An aspartate stands out at this binding site, a charged residue toward the end of a largely hydrophobic strand. It belongs to the target, a bacterial ABC transporter domain-containing protein, and the binder is a 73-residue minibinder. Every complex described here is a model, and every outcome is a prediction drawn from such models, with nothing measured.

Target sequence: MVYQDPLSSFDPRWSVGQILTDALATAVRPPSTKTEARERAVRLLEQVGLREHHLNAAPLRLSGGQRQRVAIARALAPEPSVIVCDEPASALDVSIQAQVLDLLTDLQDELGVSYLFISHDLGVIHHMSDRILVMKDGRVVEHGTADDVFERPRHPYTQRLLTAVPRLRST

Starting binder: MSEEERRRYLEELKPYVRRLIRRRREAGGSSSMRFYPFRRPEDAVVYANPLSEEDEPIIVGLSGPFSPSDYHL

This is the structural model for those sequences.
Amino acid sequence: MVYQDPLSSFDPRWSVGQILTDALATAVRPPSTKTEARERAVRLLEQVGLREHHLNAAPLRLSGGQRQRVAIARALAPEPSVIVCDEPASALDVSIQAQVLDLLTDLQDELGVSYLFISHDLGVIHHMSDRILVMKDGRVVEHGTADDVFERPRHPYTQRLLTAVPRLRST
Amino acid sequence: MSEEERRRYLEELKPYVRRLIRRRREAGGSSSMRFYPFRRPEDAVVYANPLSEEDEPIIVGLSGPFSPSDYHL
């Protein structure tokens, strides 16, 4: 198994093409030639709504939305069955978040990839998820469809997260 | 994959996940969503496990096919 280092966002000296080619080296079947690597990198860009000319861009020259699309393309390179989508801090740019979530939906329809969402934004979890897990101390304490868990939380931990104070508003 | 190969793979995955969690804690106020690819659904749940060992429970959203055995902890 070969993994990316997801916390090293982008080497500021690397182009998008170098970022994607590096990620493709971790695929189950890595490219065998520079030509194949480039062709697959272009295909990754197209999957995330970017174009071939973005291969030459440095990440600092990209918009925030374009950088997010490159990050998704990087995660697609090893051909995963599942992508963890982790938003550890509050999302201040609502328009970029919406574009990212729409892209993830499109990619799932096209590629069949699964997602595991972790976010402080309970609206994102509710909107994007088929099923919910509530976890504590390494255990799943409640699970069900998103609607059932949000509307009828049963475990005290779930009730604390969802029902005493609205989680979508600052407390 | 043989049972020995699977066990070795899982042992290699755990240090990687611990490194991701450590870096997540150190990153602070980033507003960007992060994307971590995993080969199997149960491997993604291994990522969420250490986060659930904090003071508060966590909510994890699943989209697309997962089987109950993927999150049997």

The aspartate is target D86, which forms a salt bridge with binder R24 and a hydrogen bond with binder Y47. The binder's first strand, residues 34 to 38, pairs with the target backbone between S81 and D86. Its second strand, residues 58 to 63, lies between the target strands carrying F117 and L133. Each variant is made from the running best, initially the starting binder, and compared with it.

How does V60P+S63A, in the binder's second strand, compare?

Prediction: It scores below the starting binder. Alanine at 63 keeps the backbone bonds but lacks the hydroxyl that bonded to target Q108 and the backbone of M128. Proline at 60 still meets target L116 and L133, though its ring generally suits strands poorly. Either replacement could be responsible.

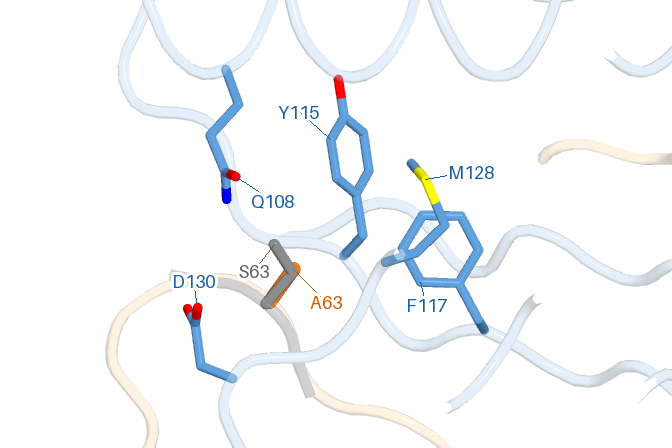
S63A near target Q108, Y115 and M128, with the old side chain gray, the new one orange and target residues blue. Dashes in these pictures mark polar contacts in a single prediction; only those that persist from model to model count as bonds in the text.

What happens with P57N+V60Q, in the second strand and the loop before it?

Prediction: The calculation strongly disfavors it, and the binder cannot be placed reliably. Originally, P57 rests against target K136, Y157 and L161, and V60 against target L116. Polar amides may suit these largely nonpolar surfaces poorly, but the two effects cannot be separated.

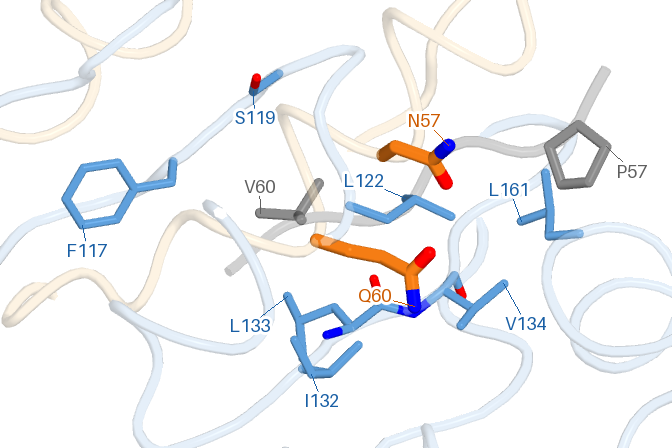
P57N+V60Q overlaid on the earlier pose, near target F117, L133 and L161.

How does P37A+P41E, in the first strand and second helix, fare?

Prediction: It scores far below the running best, with no dependable binding arrangement. Binder P37 normally nestles among target A75, P78 and P80, while P41 only grazes target V82. Losing either rigid ring might alter the local backbone shape.

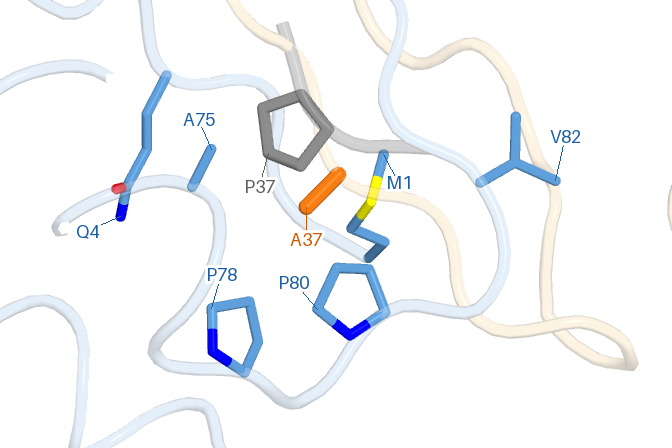
P37A beside target A75, P78 and P80.

What does I58W do at the start of the second strand?

Prediction: This variant is heavily disfavored. Tryptophan keeps isoleucine's backbone bond with target M135 and adds contact with target I118. However, binder Y47 loses its hold on target D86, and binder A44 leaves target L116. The bulky ring may displace the second helix, which carries both.

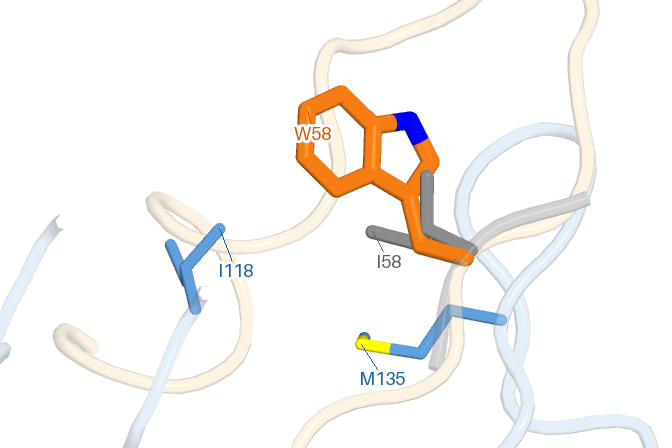
I58W with target I118 and M135.

Where does R39S+D55E, a pair of loop replacements, rank?

Prediction: It scores about level with the starting binder, which stays the running best. Serine gives up arginine's contact with target M1 but retains the backbone bond to target S81. Glutamate at 55 gains a backbone bond to target K136, which aspartate only brushed. These side chains may matter little, or their effects may cancel.

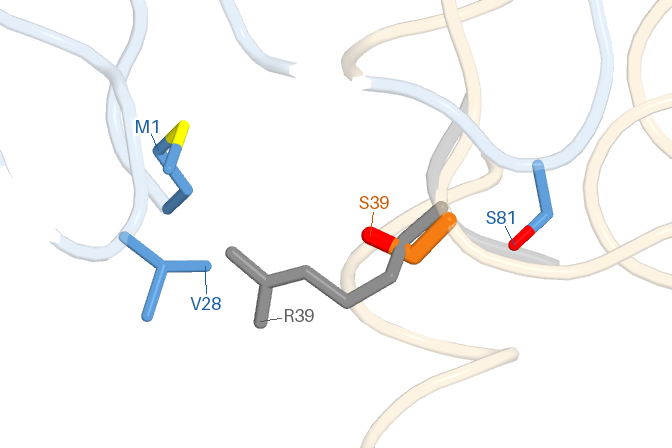
R39S near target M1, V28 and S81.

What follows from V45M+N49S in the second helix?

Prediction: The calculation favors it, and it becomes the running best, so both replacements carry forward. Valine hardly reached target L116, whereas the longer methionine lies against target L133 and M135. Serine loses asparagine's hydrogen bond to the backbone of target G138. Better hydrophobic coverage is a plausible explanation, although neither replacement is tested alone.

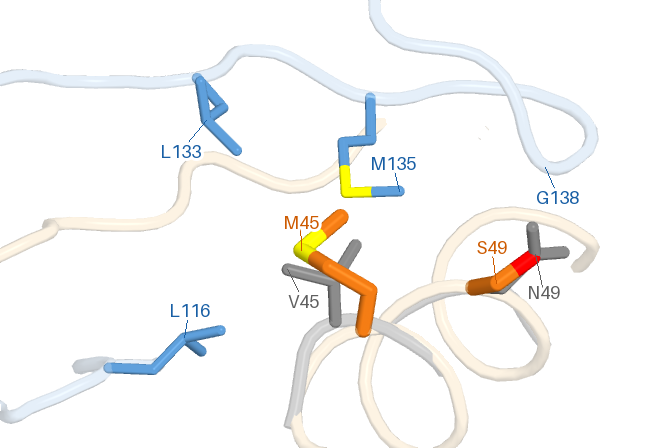
V45M+N49S with target L116, L133, M135 and G138.

How does P37K+G61I, with a replacement in each strand, compare?

Prediction: It falls far below the running best, and its placement is uncertain. Lysine would bring a charge to the nonpolar target patch that holds binder P37. Binder G61 pairs with the backbone of target F117, where a branched side chain may find no room. Either could disrupt the fit.

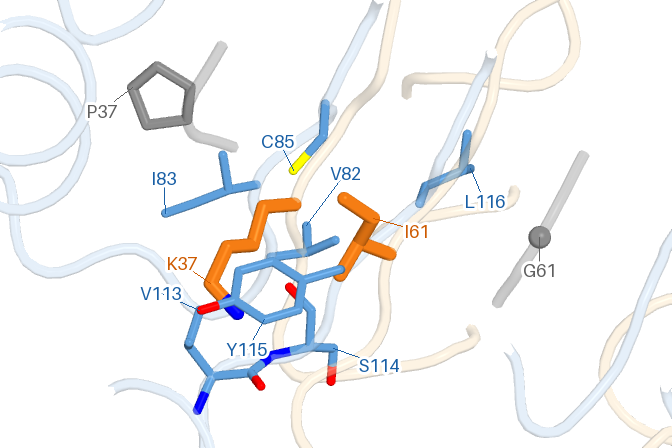
P37K+G61I overlaid on the earlier pose, near target V82, I83, Y115 and L116.

What is the effect of A44T+S63L, in the second helix and second strand?

Prediction: The pair is strongly disfavored and yields no trustworthy model of the complex. Binder A44 sits against target V82 and L116, where threonine may be cramped. Leucine at 63, like alanine earlier, cannot make serine's side-chain bonds to target Q108 and M128. Both results suggest a role for the hydroxyl without isolating it.

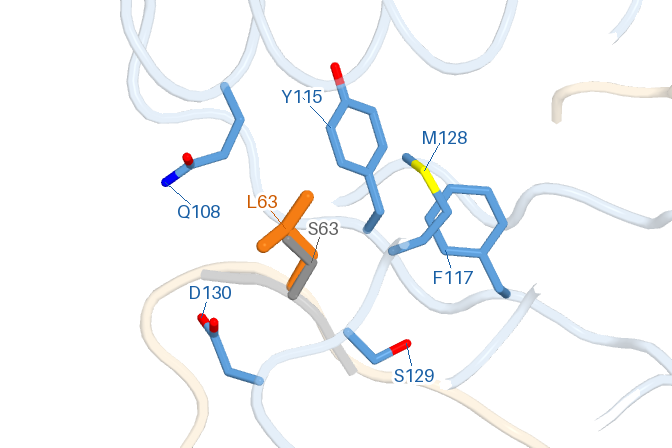
S63L near target Q108, Y115, F117 and M128.

How does M33E, just before the first strand, fare?

Prediction: It scores below the running best. Methionine touches target C85 and E87 and makes a backbone bond to target Q68. Glutamate gives these up and meets target S9 instead. Its negative charge may be unwelcome near the target's acidic D86 and E87.

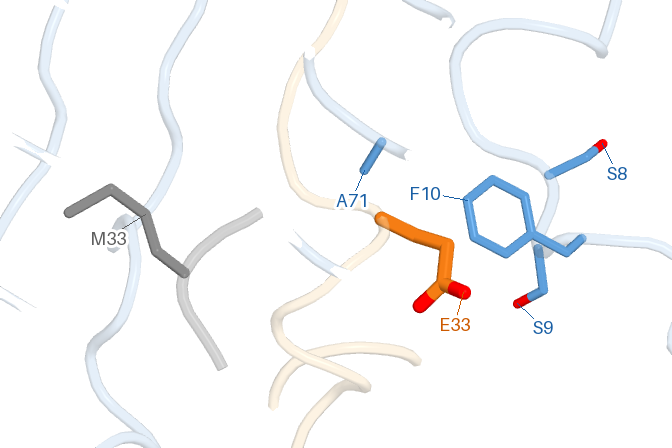
M33E near target S8, S9, F10 and A71, with the old binder overlaid on the new pose.

What happens with P37I alone in the first strand?

Prediction: The calculation disfavors it by a wide margin. Isoleucine touches target A75, P78 and P80 just as proline does, so the contacts do not explain the drop. With alanine and lysine also appearing in disfavored variants, the likely lesson is that proline's shape or backbone constraint matters beyond its hydrophobicity.

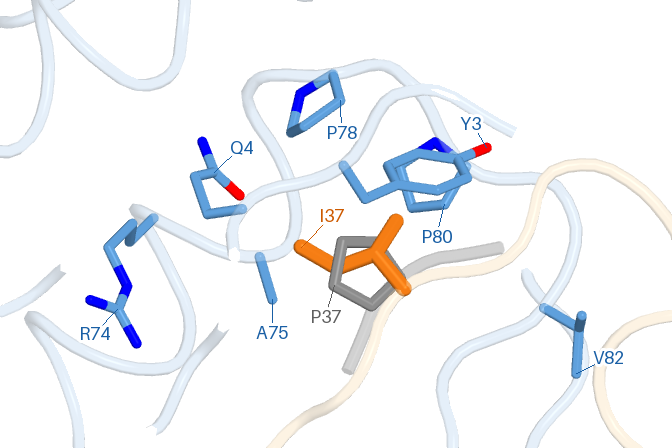
P37I among target A75, P78 and P80.

Where does R24H, in the first helix, rank?

Prediction: Histidine scores below arginine. The salt bridge to target D86 and the contact with target P88 disappear, leaving the new ring against target L7. Shorter and mostly uncharged, histidine is probably a poor substitute as the aspartate's partner.

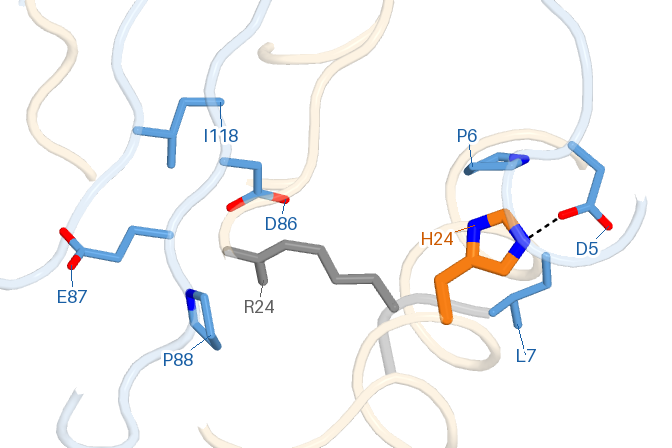
R24H with target L7, D86 and P88.

What does L20E do, one turn earlier in that helix?

Prediction: This replacement is disfavored. Leucine only skims target D5, while glutamate touches target L7 and puts a negative charge close to D5. Repulsion is the likely cost, showing how a lightly engaged position can still be sensitive to charge.

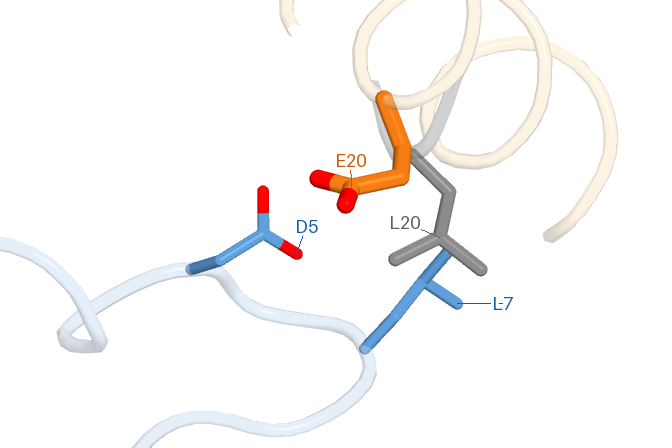
L20E near target D5 and L7, with the old binder overlaid on the new pose.

How does F38M+S52V, in the first strand and second helix, compare?

Prediction: The variant scores below the running best. Methionine preserves the strand pairing and contact with target V84 but loses phenylalanine's contact with target Y3. Valine stays against target M135 and K136 but cannot reproduce serine's hydrogen bond to the backbone of target G138. Either loss could contribute.

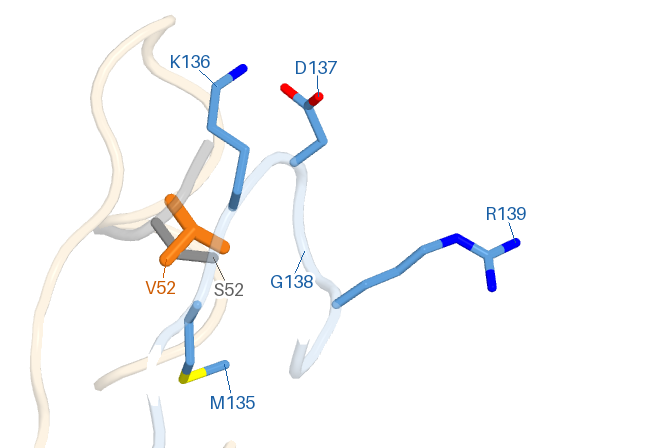
S52V beside target M135, K136, D137 and G138.

What follows from R24W+L62F, in the first helix and second strand?

Prediction: It is sharply disfavored by the calculation. Like histidine, tryptophan at 24 trades the salt bridge with target D86 for contact with target L7. Phenylalanine at 62 keeps its backbone bonds but loses leucine's side-chain contact with target R131, and binder I59 comes away from target L122 and I125. Added bulk may compound the missing charge.

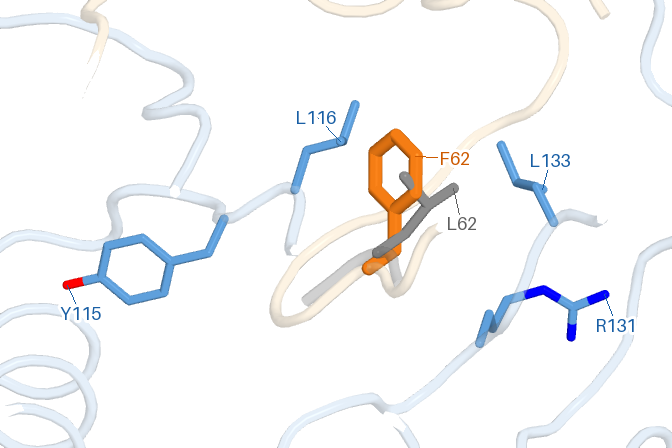
L62F among target Y115, L116, R131 and L133.

How does F35I fare in the first strand?

Prediction: It scores above the running best and takes its place, adding F35I to V45M+N49S. Phenylalanine touches target A71, I72, I83, C85 and L104, while isoleucine retains only I72. Binder R34 gains contact with target D86, but binder M33 loses its bond to target Q68. The contacts do not account for the gain, though isoleucine's preference for strands or its smaller size may help.

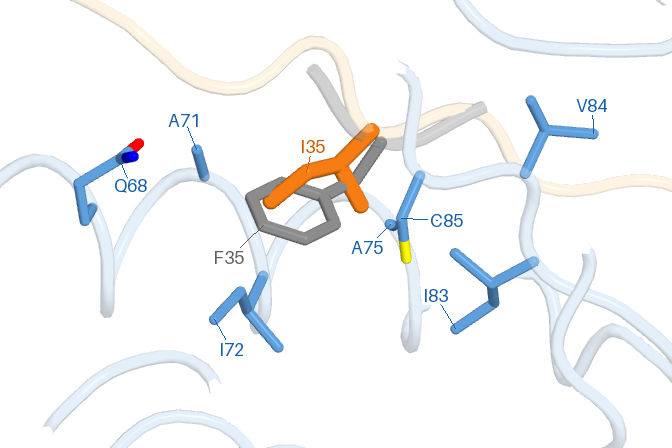
F35I near target A71, I72, I83 and C85.

What is the effect of R40I+E53V, in a loop and the second helix?

Prediction: It scores far below the running best, and the model does not settle on a reliable position for the binder. Binder R40 makes only glancing contact with target S81 and V82, and binder E53 touches target D137. Such modest contacts explain little, but replacing two charged residues with hydrophobic ones might unsettle the binder itself.

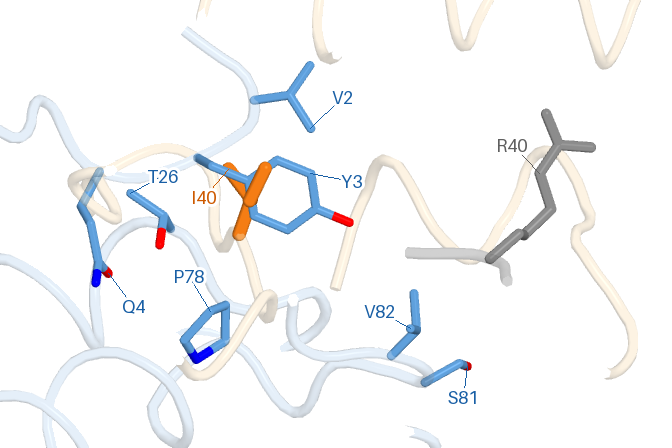
R40I overlaid on the earlier pose, near target Y3, S81 and V82.

Where does L51K, in the second helix, rank?

Prediction: The calculation strongly disfavors it. Leucine lies lightly against target D86 and I118, but lysine finds no lasting partner, even in that aspartate. Binder A44 also loses target L116, and binder I59 loses target I132. The leucine may help position the helix, a role that a charged side chain would fill poorly.

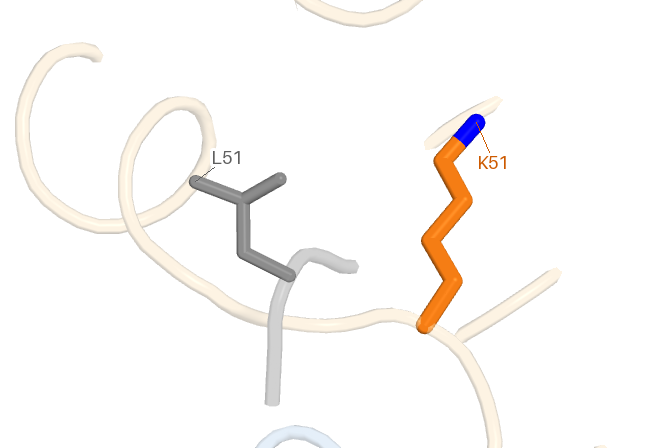
L51K, with the old binder overlaid on the new pose and no target residue near enough to draw.

What happens with R34P+P57E, in the first strand and the loop before the second?

Prediction: This pair scores far below the running best. Proline at 34 keeps both the contact and the backbone bond with target D86. Glutamate at 57 stays against target Y157 and L161 but loses K136. Elsewhere, binder Y16 loses its bond to the backbone of target Q4. Moving prolines may distort the backbone, though neither replacement can be singled out.

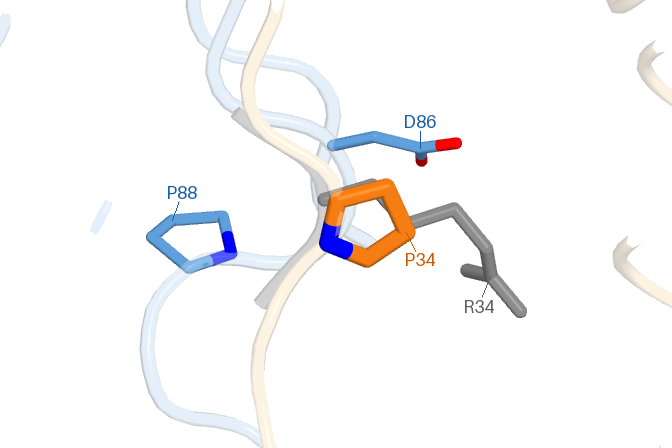
R34P beside target D86 and P88.

The best design overall is F35I+V45M+N49S, which scores above the starting binder and has a confidently modeled interface.

Final binder: MSEEERRRYLEELKPYVRRLIRRRREAGGSSSMRIYPFRRPEDAMVYASPLSEEDEPIIVGLSGPFSPSDYHL

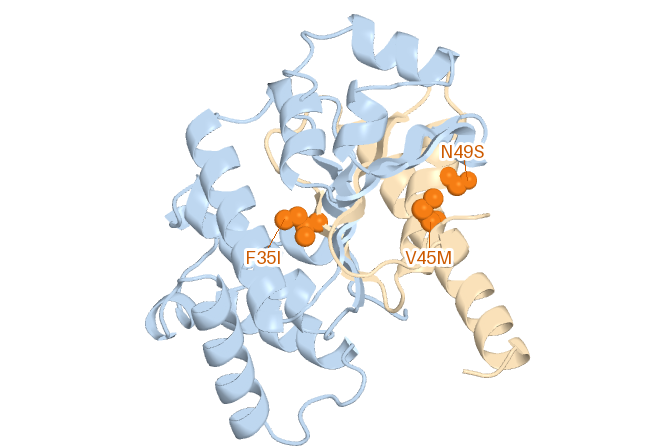
The whole final complex, with the target pale blue, the binder pale orange and side chains that differ from the start as orange spheres.

The predictions favor a binder that pairs both strands with the target backbone and keeps their side chains compact. In the first strand, that means proline at 37 against target A75, P78 and P80, and isoleucine over phenylalanine at 35. In the second, isoleucine is preferred to tryptophan at 58. Variants that alter P57, V60, G61, L62 or S63 all score lower, but only paired replacements test those positions, so each assignment is tentative.

Around target D86, the calculation favors keeping arginine at binder position 24 for the salt bridge, with binder Y47 supplying a hydrogen bond. Small hydroxyl-bearing side chains appear to suit binder positions 52 and 63, which bond to target G138 and Q108 respectively. In the second helix, the preferred design has leucine at 51 and methionine at 45, the latter covering target L133 and M135 and introduced together with serine at 49.

The predictions argue against acidic side chains at binder positions 20 and 33, which lie near target acids, against lysine at 51, and against larger aromatic rings in the second strand. Extra contacts alone do not ensure better predicted binding, and this target seems to care more about shape, strand pairing and well-placed charge.